# Recognizing an acidic edge: a nanobody against a DUF1858 protein

An acidic surface is awkward to bind. Its carboxylates are well solvated, and a partner that displaces their water has to supply polar contacts in return while also covering the hydrocarbon between them. This is the problem posed by a DUF1858 domain-containing protein from Facklamia, where a helix and a strand lie beside an acidic tail.

Target sequence: MNNQVNISQPVSQAVEGRPDLLNLLVEIGFTPLANPKMLATVGRLTSIKKGAKLINVPIDSIIQKLQWNGYEVIDTEEE

Starting nanobody: QVQLVESGGGLVQAGGSLRLSCAASGRTFSILVYGWFRQAPGKEREFVAAIRRISGSTYYADSVKGRFTISRDNAKNTVYLQMNSLKPEDTAVYYCAASRLYRGITDPGRYDYWGQGTQVTVSS

This is the structural model for those sequences.
């Protein structure tokens, strides 16, 4: 599936070419990423998984929202 | 793509304890939920317990709450089922299962990968 999202990948890479995913993440609470300069800087330093902790949103909630929107969720980082 | 191998089954007296292990291998990064199911002779396969791989959240069937504990060792990629206060009605083949889906964790039809099962027999 081409709709794969790796929640441990840098967010800037994860959303590249995927404006719908970026908009969903902003809606979830990743609001700084709506600014292209912040996406290009902060988005290289964090992942969806790390960012969820920073914005105090349960990772389970984010995973469910991603799946609801048709994304295949993976996590390549071992715990 | 994902293989699951159960171990730890056997014969135990009522009131006793047993720990089942499930070793996961292959492309496990796509797995979101691990579950335990069981099937007694002449009965449907039923949900026992589940754990979400990423968050560690756990879920149990009412019939085993307080007696069974599911856990996972991330470093060993192994899921455990600690079974305490065992009863004859716990006698069954226990199956480890893995799912790429968050919803429907009690539904065996939502699990993509299954182990071969391990027999647990509880004598009275």
């Amino acid at each position: 599936m081409n709709n794969q999202v790796n929640i441990s990948q840098p967010v800037s890479q994860a959303v590249e070419g995927r404006p719908d995913l970026l908009n969903l993440l902003v809606e979830i609470g990743f609001t700084p990423l709506a600014n292209p300069k912040m996406l290009a800087t902060v988005g290289r330093l964090t992942s969806i998984k790390k960012g969820a902790k920073l914005i105090n949103v349960p990772i389970d909630s984010i995973i469910q929202k991603l799946q609801w929107n048709g994304y295949e969720v993976i996590d390549t980082e071992e715990e | 793509q994902v293989q699951l191998v159960e171990s730890g089954g056997g014969l135990v007296q009522a009131g006793g304890s047993l720990r089942l292990s499930c070793a996961a291998s292959g492309r496990t990064f796509s797995i979101l939920v691990y579950g335990w199911f069981r099937q007694a002779p002449g009965k449907e396969r039923e949900f026992v317990a589940a754990i979400r791989r990423i968050s560690g959240s756990t879920y149990y069937a009412d019939s085993v709450k307080g007696r069974f504990t599911i856990s996972r060792d991330n470093a060993k990629n192994t899921v455990y089922l600690q079974m305490n206060s065992l009863k004859p009605e716990d006698t069954a083949v226990y199956y480890c299962a893995a799912s790429r889906l968050y919803r429907g964790i009690t539904d065996p039809g939502r699990y993509d990968y299954w182990g071969q099962g391990t027999q647990v027999t509880v004598s009275s």

All structures and outcomes described here come from computation, and none has been measured. Residues are numbered sequentially along each chain, without an antibody numbering scheme.

At the start, the nanobody's CDR1 loop lies along the target's strand, while CDR2 and CDR3 meet at the target's Asp60 and Ile63. Each mutant is made from the running best, initially this design, and compared with it. Mutations are always in the nanobody.

## 1. Ser30 to Tyr and Leu101 to Tyr

With Ser30 to Tyr and Leu101 to Tyr, the nanobody is expected to be a much weaker binder. Ser30 in CDR1 only grazes the target's Val73 and Ile74, as Leu101 in CDR3 grazes its Gln67. The mutant has no reliable placement on the target. The rings may be too bulky, but neither can be blamed individually.

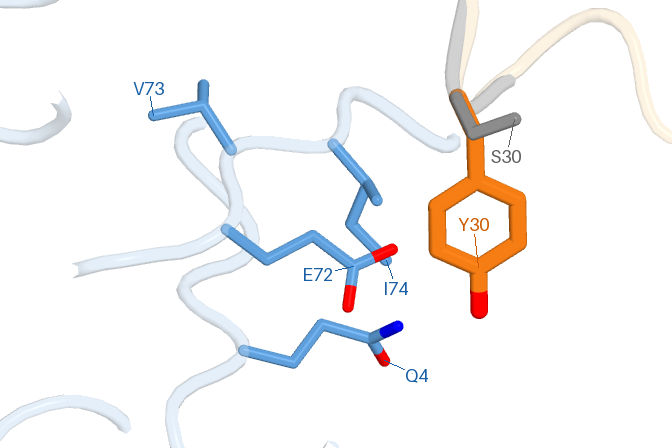
Ser30 to Tyr, overlaid on the earlier pose near target Glu72, Val73 and Ile74, with the old side chain gray, the new one orange and target residues blue. Only one of the repeated predictions is pictured each time, with dashes for its possible hydrogen bonds; the text goes by what most predictions agree on, which may be fewer bonds.

## 2. Tyr102 to Trp

Tyr102 to Trp is expected to give a much weaker binder. This CDR3 tyrosine lies against the target's Asp60, Ile63 and Gln64, hydrogen bonds to Asp60 and uses its backbone to bond to Gln67. With tryptophan, the model finds no convincing complex. The larger indole probably cannot reproduce the phenol's pairing of snug fit and well-placed donor.

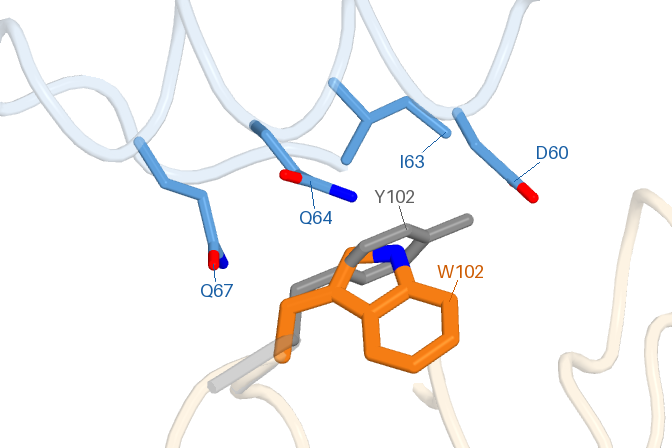
Tyr102 to Trp, overlaid on the earlier pose with target Asp60, Ile63, Gln64 and Gln67.

## 3. Arg53 to Ile and Ile54 to Asn

A weaker binder is expected from Arg53 to Ile with Ile54 to Asn, both in CDR2. Arg53 originally bonds to the backbone of target Asp75, and Ile54 nestles among target Ile7, Ile59, Ile63 and Asp75. The mutant docks differently: Ile53 finds no lasting partner, while Asn54 rests on target Glu27 and Gly29 and bonds to the backbone of Glu27 and Ile28. An amide plausibly suits the original greasy patch poorly, though the two mutations are not separated here.

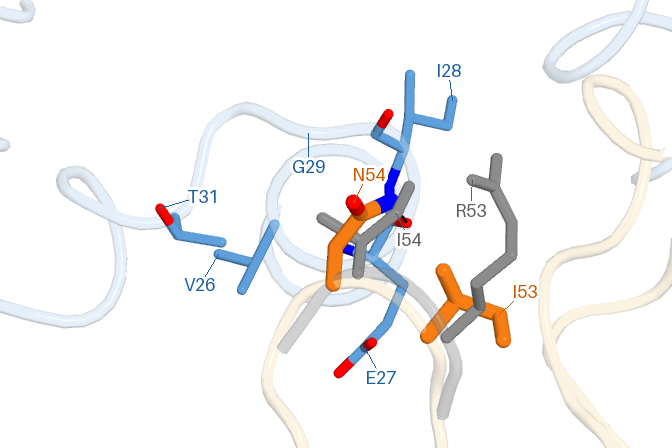
Arg53 to Ile and Ile54 to Asn, with the old binder overlaid on the new pose near target Glu27, Ile28 and Gly29.

## 4. Leu101 to Ser

Changing Leu101 to Ser yields what is expected to be a much weaker binder. The leucine merely brushes target Gln67, yet the serine mutant has no dependable pose. So light a contact does not explain this; leucine may instead help to shape CDR3.

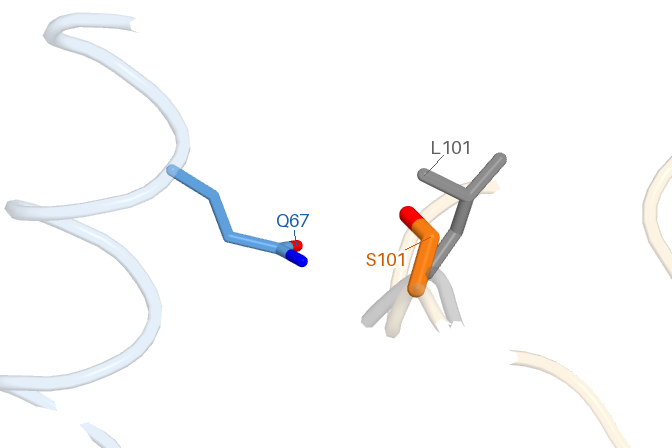
Leu101 to Ser, overlaid on the earlier pose beside target Gln67.

## 5. Tyr102 to Arg

The Tyr102 to Arg mutant is expected to be a far weaker binder. Arginine could in principle pair with target Asp60, but no credible complex emerges. A flexible, charged chain is probably a poor substitute for a ring that both covers target Ile63 and Gln64 and presents a hydroxyl.

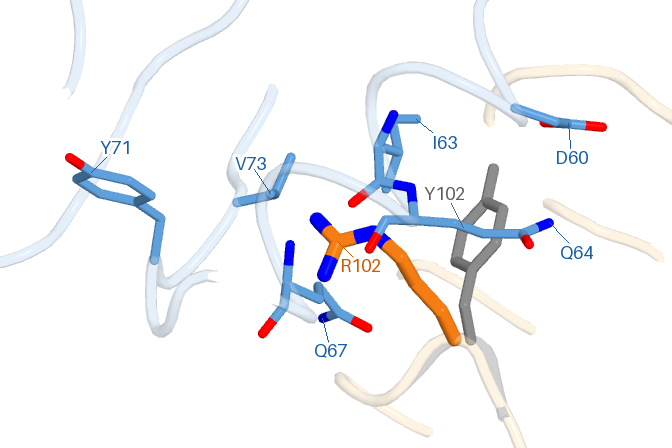
Tyr102 to Arg, overlaid on the earlier pose with target Asp60, Ile63, Gln64 and Gln67.

## 6. Arg52 to Asn

Arg52 to Asn is expected to make the nanobody a much weaker binder. This CDR2 arginine sits at the fringe of target Asp60 and Gln64, and the asparagine mutant cannot be placed with confidence. A positive charge near Asp60 may matter even without close contact.

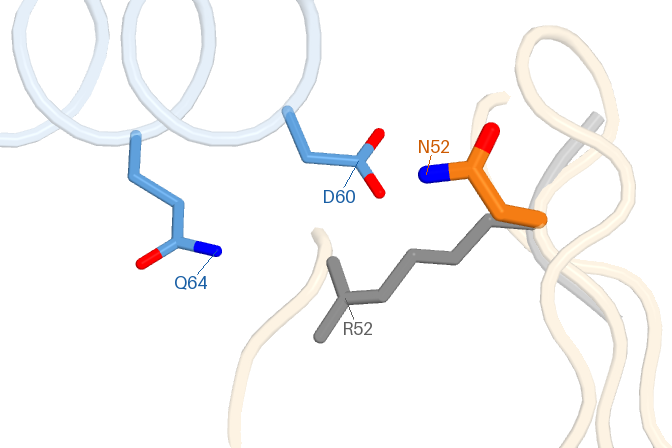
Arg52 to Asn, overlaid on the earlier pose near target Asp60 and Gln64.

## 7. Phe29 to Tyr

After Phe29 to Tyr, a much weaker binder is expected. Phe29 in CDR1 rests on target Ile74 and Thr76, and its backbone hydrogen bonds to that of Asp75. Adding just a hydroxyl leaves the docking uncertain, perhaps because the ring's tip has no room or partner for a polar group.

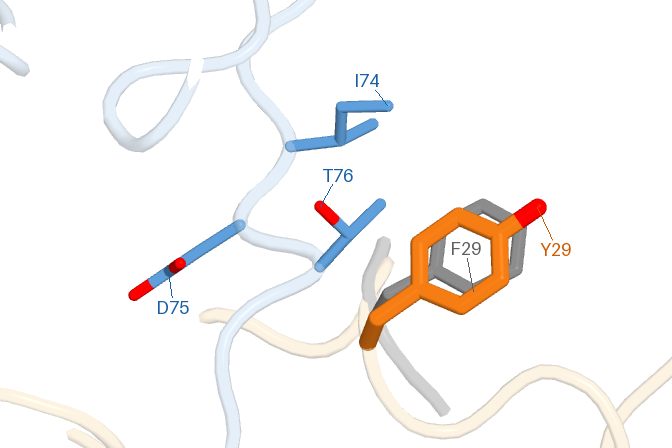
Phe29 to Tyr, overlaid on the earlier pose with target Ile74, Asp75 and Thr76.

## 8. Phe29 to Tyr and Arg52 to His

Combining Phe29 to Tyr with Arg52 to His is expected to produce a far weaker binder. No trustworthy pose remains to preserve the ring's contact with target Ile74 and Thr76 or position 52's approach to Asp60. Tyr29 does this alone, so the effect of the shorter, mostly neutral histidine is unknown.

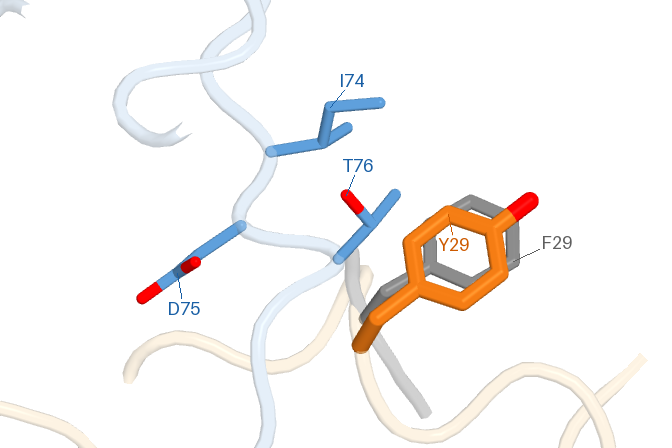
Phe29 to Tyr in the double mutant, overlaid on the earlier pose with target Ile74, Asp75 and Thr76.

## 9. Arg53 to Asn

With Arg53 to Asn, the design is expected to be a much weaker binder. The arginine bonds to the backbone of target Asp75, whereas the asparagine mutant settles nowhere convincingly. That bond may not be the explanation, since mutant 3 lacks it and still docks, albeit differently. A short polar side chain may simply suit this loop position badly.

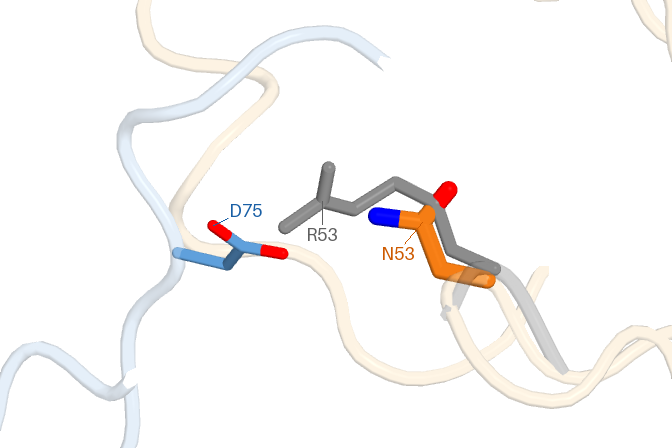
Arg53 to Asn, overlaid on the earlier pose beside target Asp75.

## 10. Ile54 to Trp

Ile54 to Trp gives what is expected to be a much weaker binder. Isoleucine fits among target Ile7, Ile59 and Ile63, but tryptophan leaves no reliable arrangement. Hydrophobicity alone seems insufficient: the patch probably needs a compact aliphatic shape.

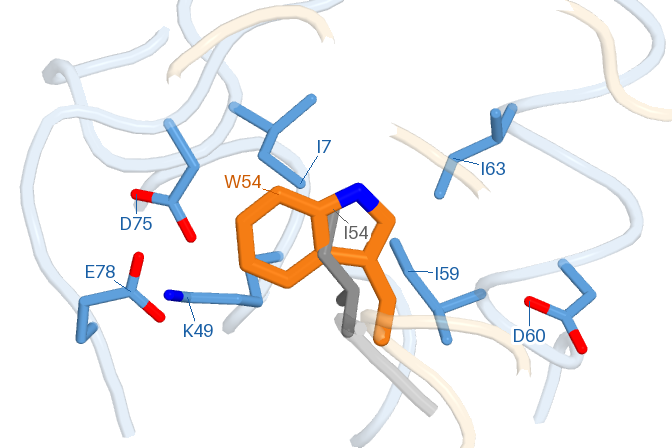
Ile54 to Trp among target Ile7, Ile59, Asp60, Ile63 and Asp75.

## 11. Arg100 to Thr and Tyr102 to Glu

A far weaker binder is expected when Arg100 to Thr accompanies Tyr102 to Glu. Both original residues bond to target Gln67 through their backbones, and the mutant's placement is unresolved. Glu102 would face target Asp60 with a like charge, and losing Arg100 makes CDR3 more negative still. Either mutation could be responsible.

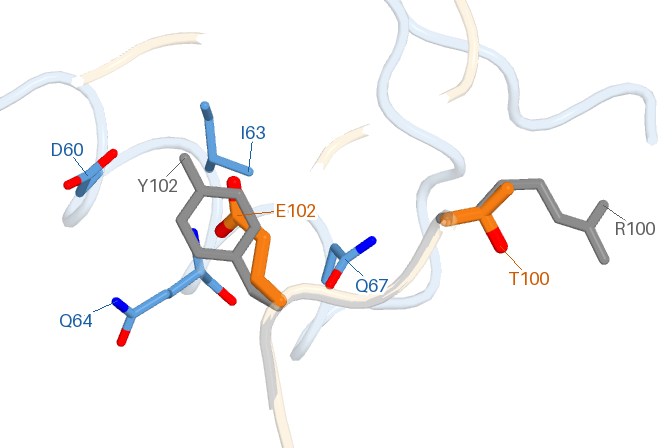
Arg100 to Thr and Tyr102 to Glu, overlaid on the earlier pose with target Asp60, Ile63, Gln64 and Gln67.

## 12. Phe29 to Tyr and Ser57 to Ala

Phe29 to Tyr together with Ser57 to Ala is expected to give a much weaker binder. Alanine lacks the hydroxyl that Ser57 in CDR2 offers to target Asp60, and the complex is not confidently modelled. Because Tyr29 suffices for that result, the value of the serine's bond stays open.

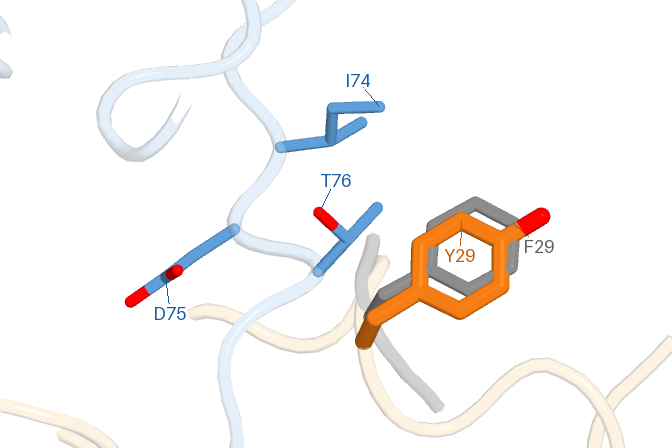
Phe29 to Tyr in the double mutant, overlaid on the earlier pose with target Ile74, Asp75 and Thr76.

## 13. Arg100 to Tyr

The Arg100 to Tyr mutant is expected to be a much weaker binder. Arg100 bonds to target Gln67 through its backbone, which tyrosine shares, yet no dependable pose survives. The contacts do not explain this; the arginine may contribute through overall charge or loop shape.

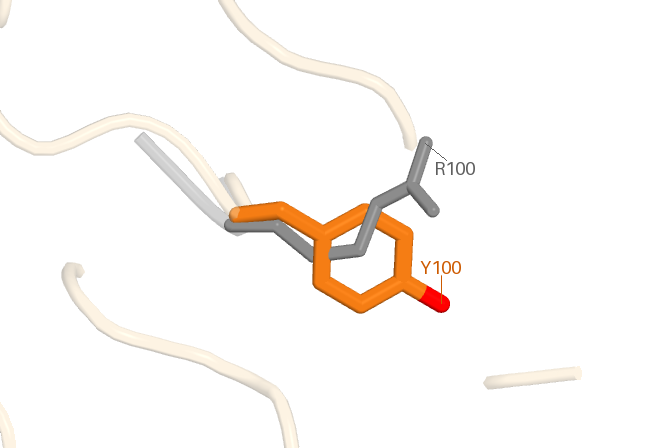
Arg100 to Tyr, overlaid on the earlier pose, with no target residue close enough to draw.

## 14. Arg103 to Gln

Arg103 to Gln is expected to make a stronger binder. The CDR3 arginine skims target Trp68, while glutamine keeps no regular contact. Elsewhere, the nanobody's Arg52 now forms a salt bridge with target Asp60, so the benefit is probably indirect, perhaps a small settling of the loops. This mutant becomes the running best.

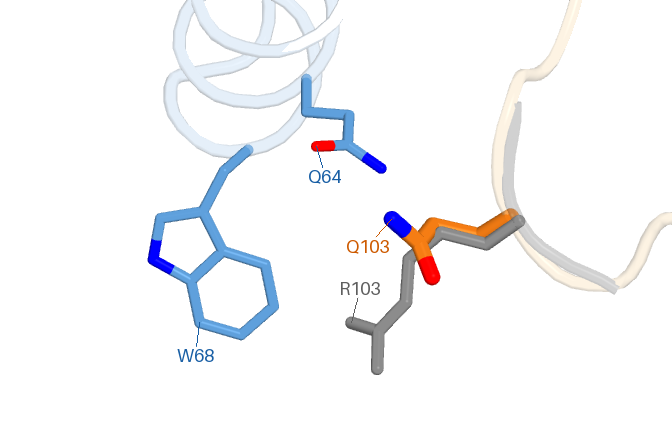
Arg103 to Gln near target Gln64 and Trp68.

## 15. Ser99 to Gly

With Ser99 to Gly added, a stronger binder is expected. Neither residue makes lasting contact with the target, so the interface offers no direct explanation. Glycine's backbone freedom may help CDR3 adopt its bound shape. The mutation joins Gln103 in the running best.

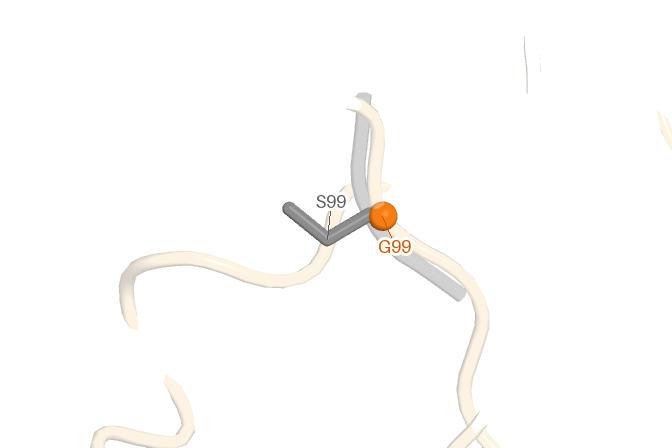
Ser99 to Gly, with no target residue close enough to draw.

## 16. Leu32 to Val

Shortening Leu32 to Val is expected to leave a weaker binder. Leucine in CDR1 presses against target Val73, whereas valine only brushes Val73 and Gln67. The shorter side chain probably cannot reach far enough to cover the strand, and leucine stays.

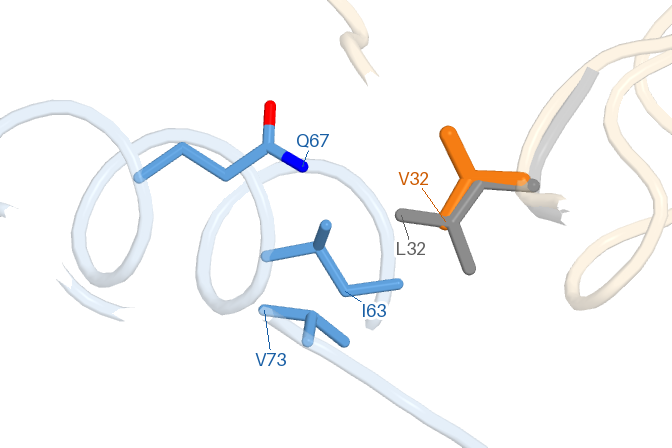
Leu32 to Val beside target Ile63, Gln67 and Val73.

## 17. Leu101 to Ile

Leu101 to Ile is expected to yield a weaker binder. Both isomers make only glancing contact with target Gln67, which leaves the difference unexplained. Taken with the serine mutant, it suggests that leucine's particular shape supports CDR3. The running best is unchanged.

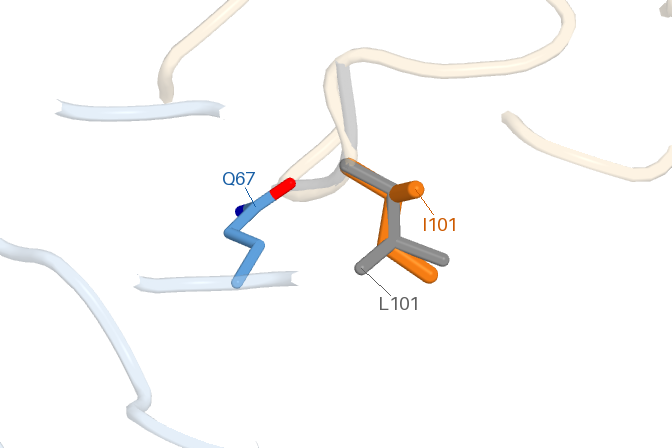
Leu101 to Ile beside target Gln67.

## 18. Arg53 to Ile and Pro108 to Glu

The mutant carrying Arg53 to Ile and Pro108 to Glu is expected to be a stronger binder. Position 53 trades its bond to the target's Asp75 backbone for contact with Glu78. That glutamate also meets the nanobody's Ile54 and framework Lys76, and forms a salt bridge with framework Arg72, while Phe29 loses contact with target Thr76. Position 108 in CDR3 has no consistent contact before or after.

Isoleucine may cradle the glutamate's hydrocarbon stem as Arg72 meets its charge, although neither mutation is tested alone. The return of Ile53 also points to Asn54 as the likelier liability in mutant 3. Both mutations enter the running best.

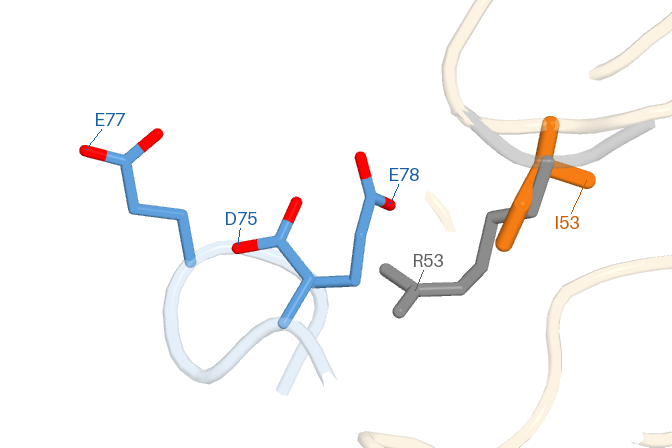
Arg53 to Ile near target Asp75, Glu77 and Glu78.

## 19. Thr28 to Arg

From Thr28 to Arg comes what is expected to be a stronger binder. Both side chains in CDR1 only skirt target Glu78 and Glu79, and Arg28 forms no salt bridge. General attraction to the acidic tail is a plausible reason for the gain, and the mutation is kept.

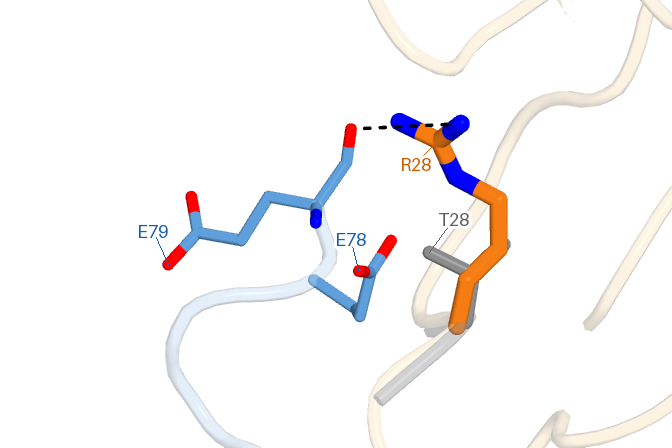
Thr28 to Arg near target Glu78 and Glu79.

## The resulting design

The best design overall carries Arg28, Ile53, Gly99, Gln103 and Glu108, and is expected to be a much stronger binder than the starting nanobody.

Final sequence: QVQLVESGGGLVQAGGSLRLSCAASGRRFSILVYGWFRQAPGKEREFVAAIRIISGSTYYADSVKGRFTISRDNAKNTVYLQMNSLKPEDTAVYYCAAGRLYQGITDEGRYDYWGQGTQVTVSS

In its confidently modelled interface, Phe29 rests on target Ile74, Thr76 and Glu79, and framework Lys76 joins Arg72 in ion pairing with target Glu78.

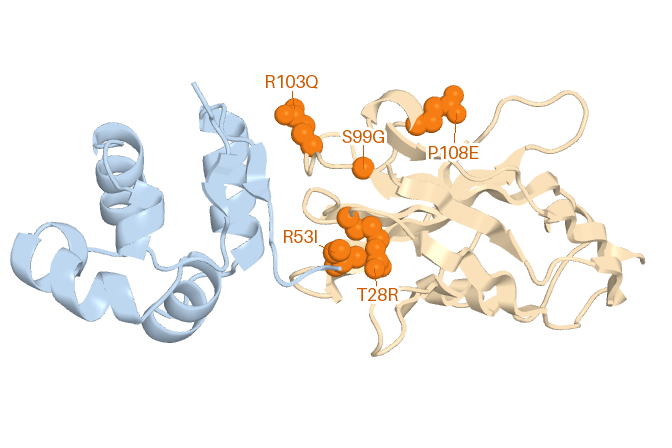
The final complex, with the target pale blue, the binder pale orange and side chains that differ from the start as orange spheres.

## What the target wants

The predictions favor surrounding target Asp60 with donors and charge, supplied by the nanobody's Arg52, Ser55, Ser57 and Tyr102. They also favor closely fitted nonpolar side chains: Ile54 in the target's isoleucine patch, Leu32 on its Val73 and Phe29 on its Ile74. At the tail, the preferred arrangement sets Ile53 against target Glu78, with Arg72, Lys76 and Arg28 providing positive charge nearby. In CDR3, the predictions favor keeping Arg100, Leu101 and Tyr102 along the target's helix, flanked by Gly99 and Gln103.

They disfavor larger rings at 54 and 102, a hydroxyl on Phe29, a shorter side chain at 32, and asparagine at 52 or 53. Replacements for Arg100 and Leu101 also fare poorly, a warning that a side chain with little target contact is not necessarily free to change.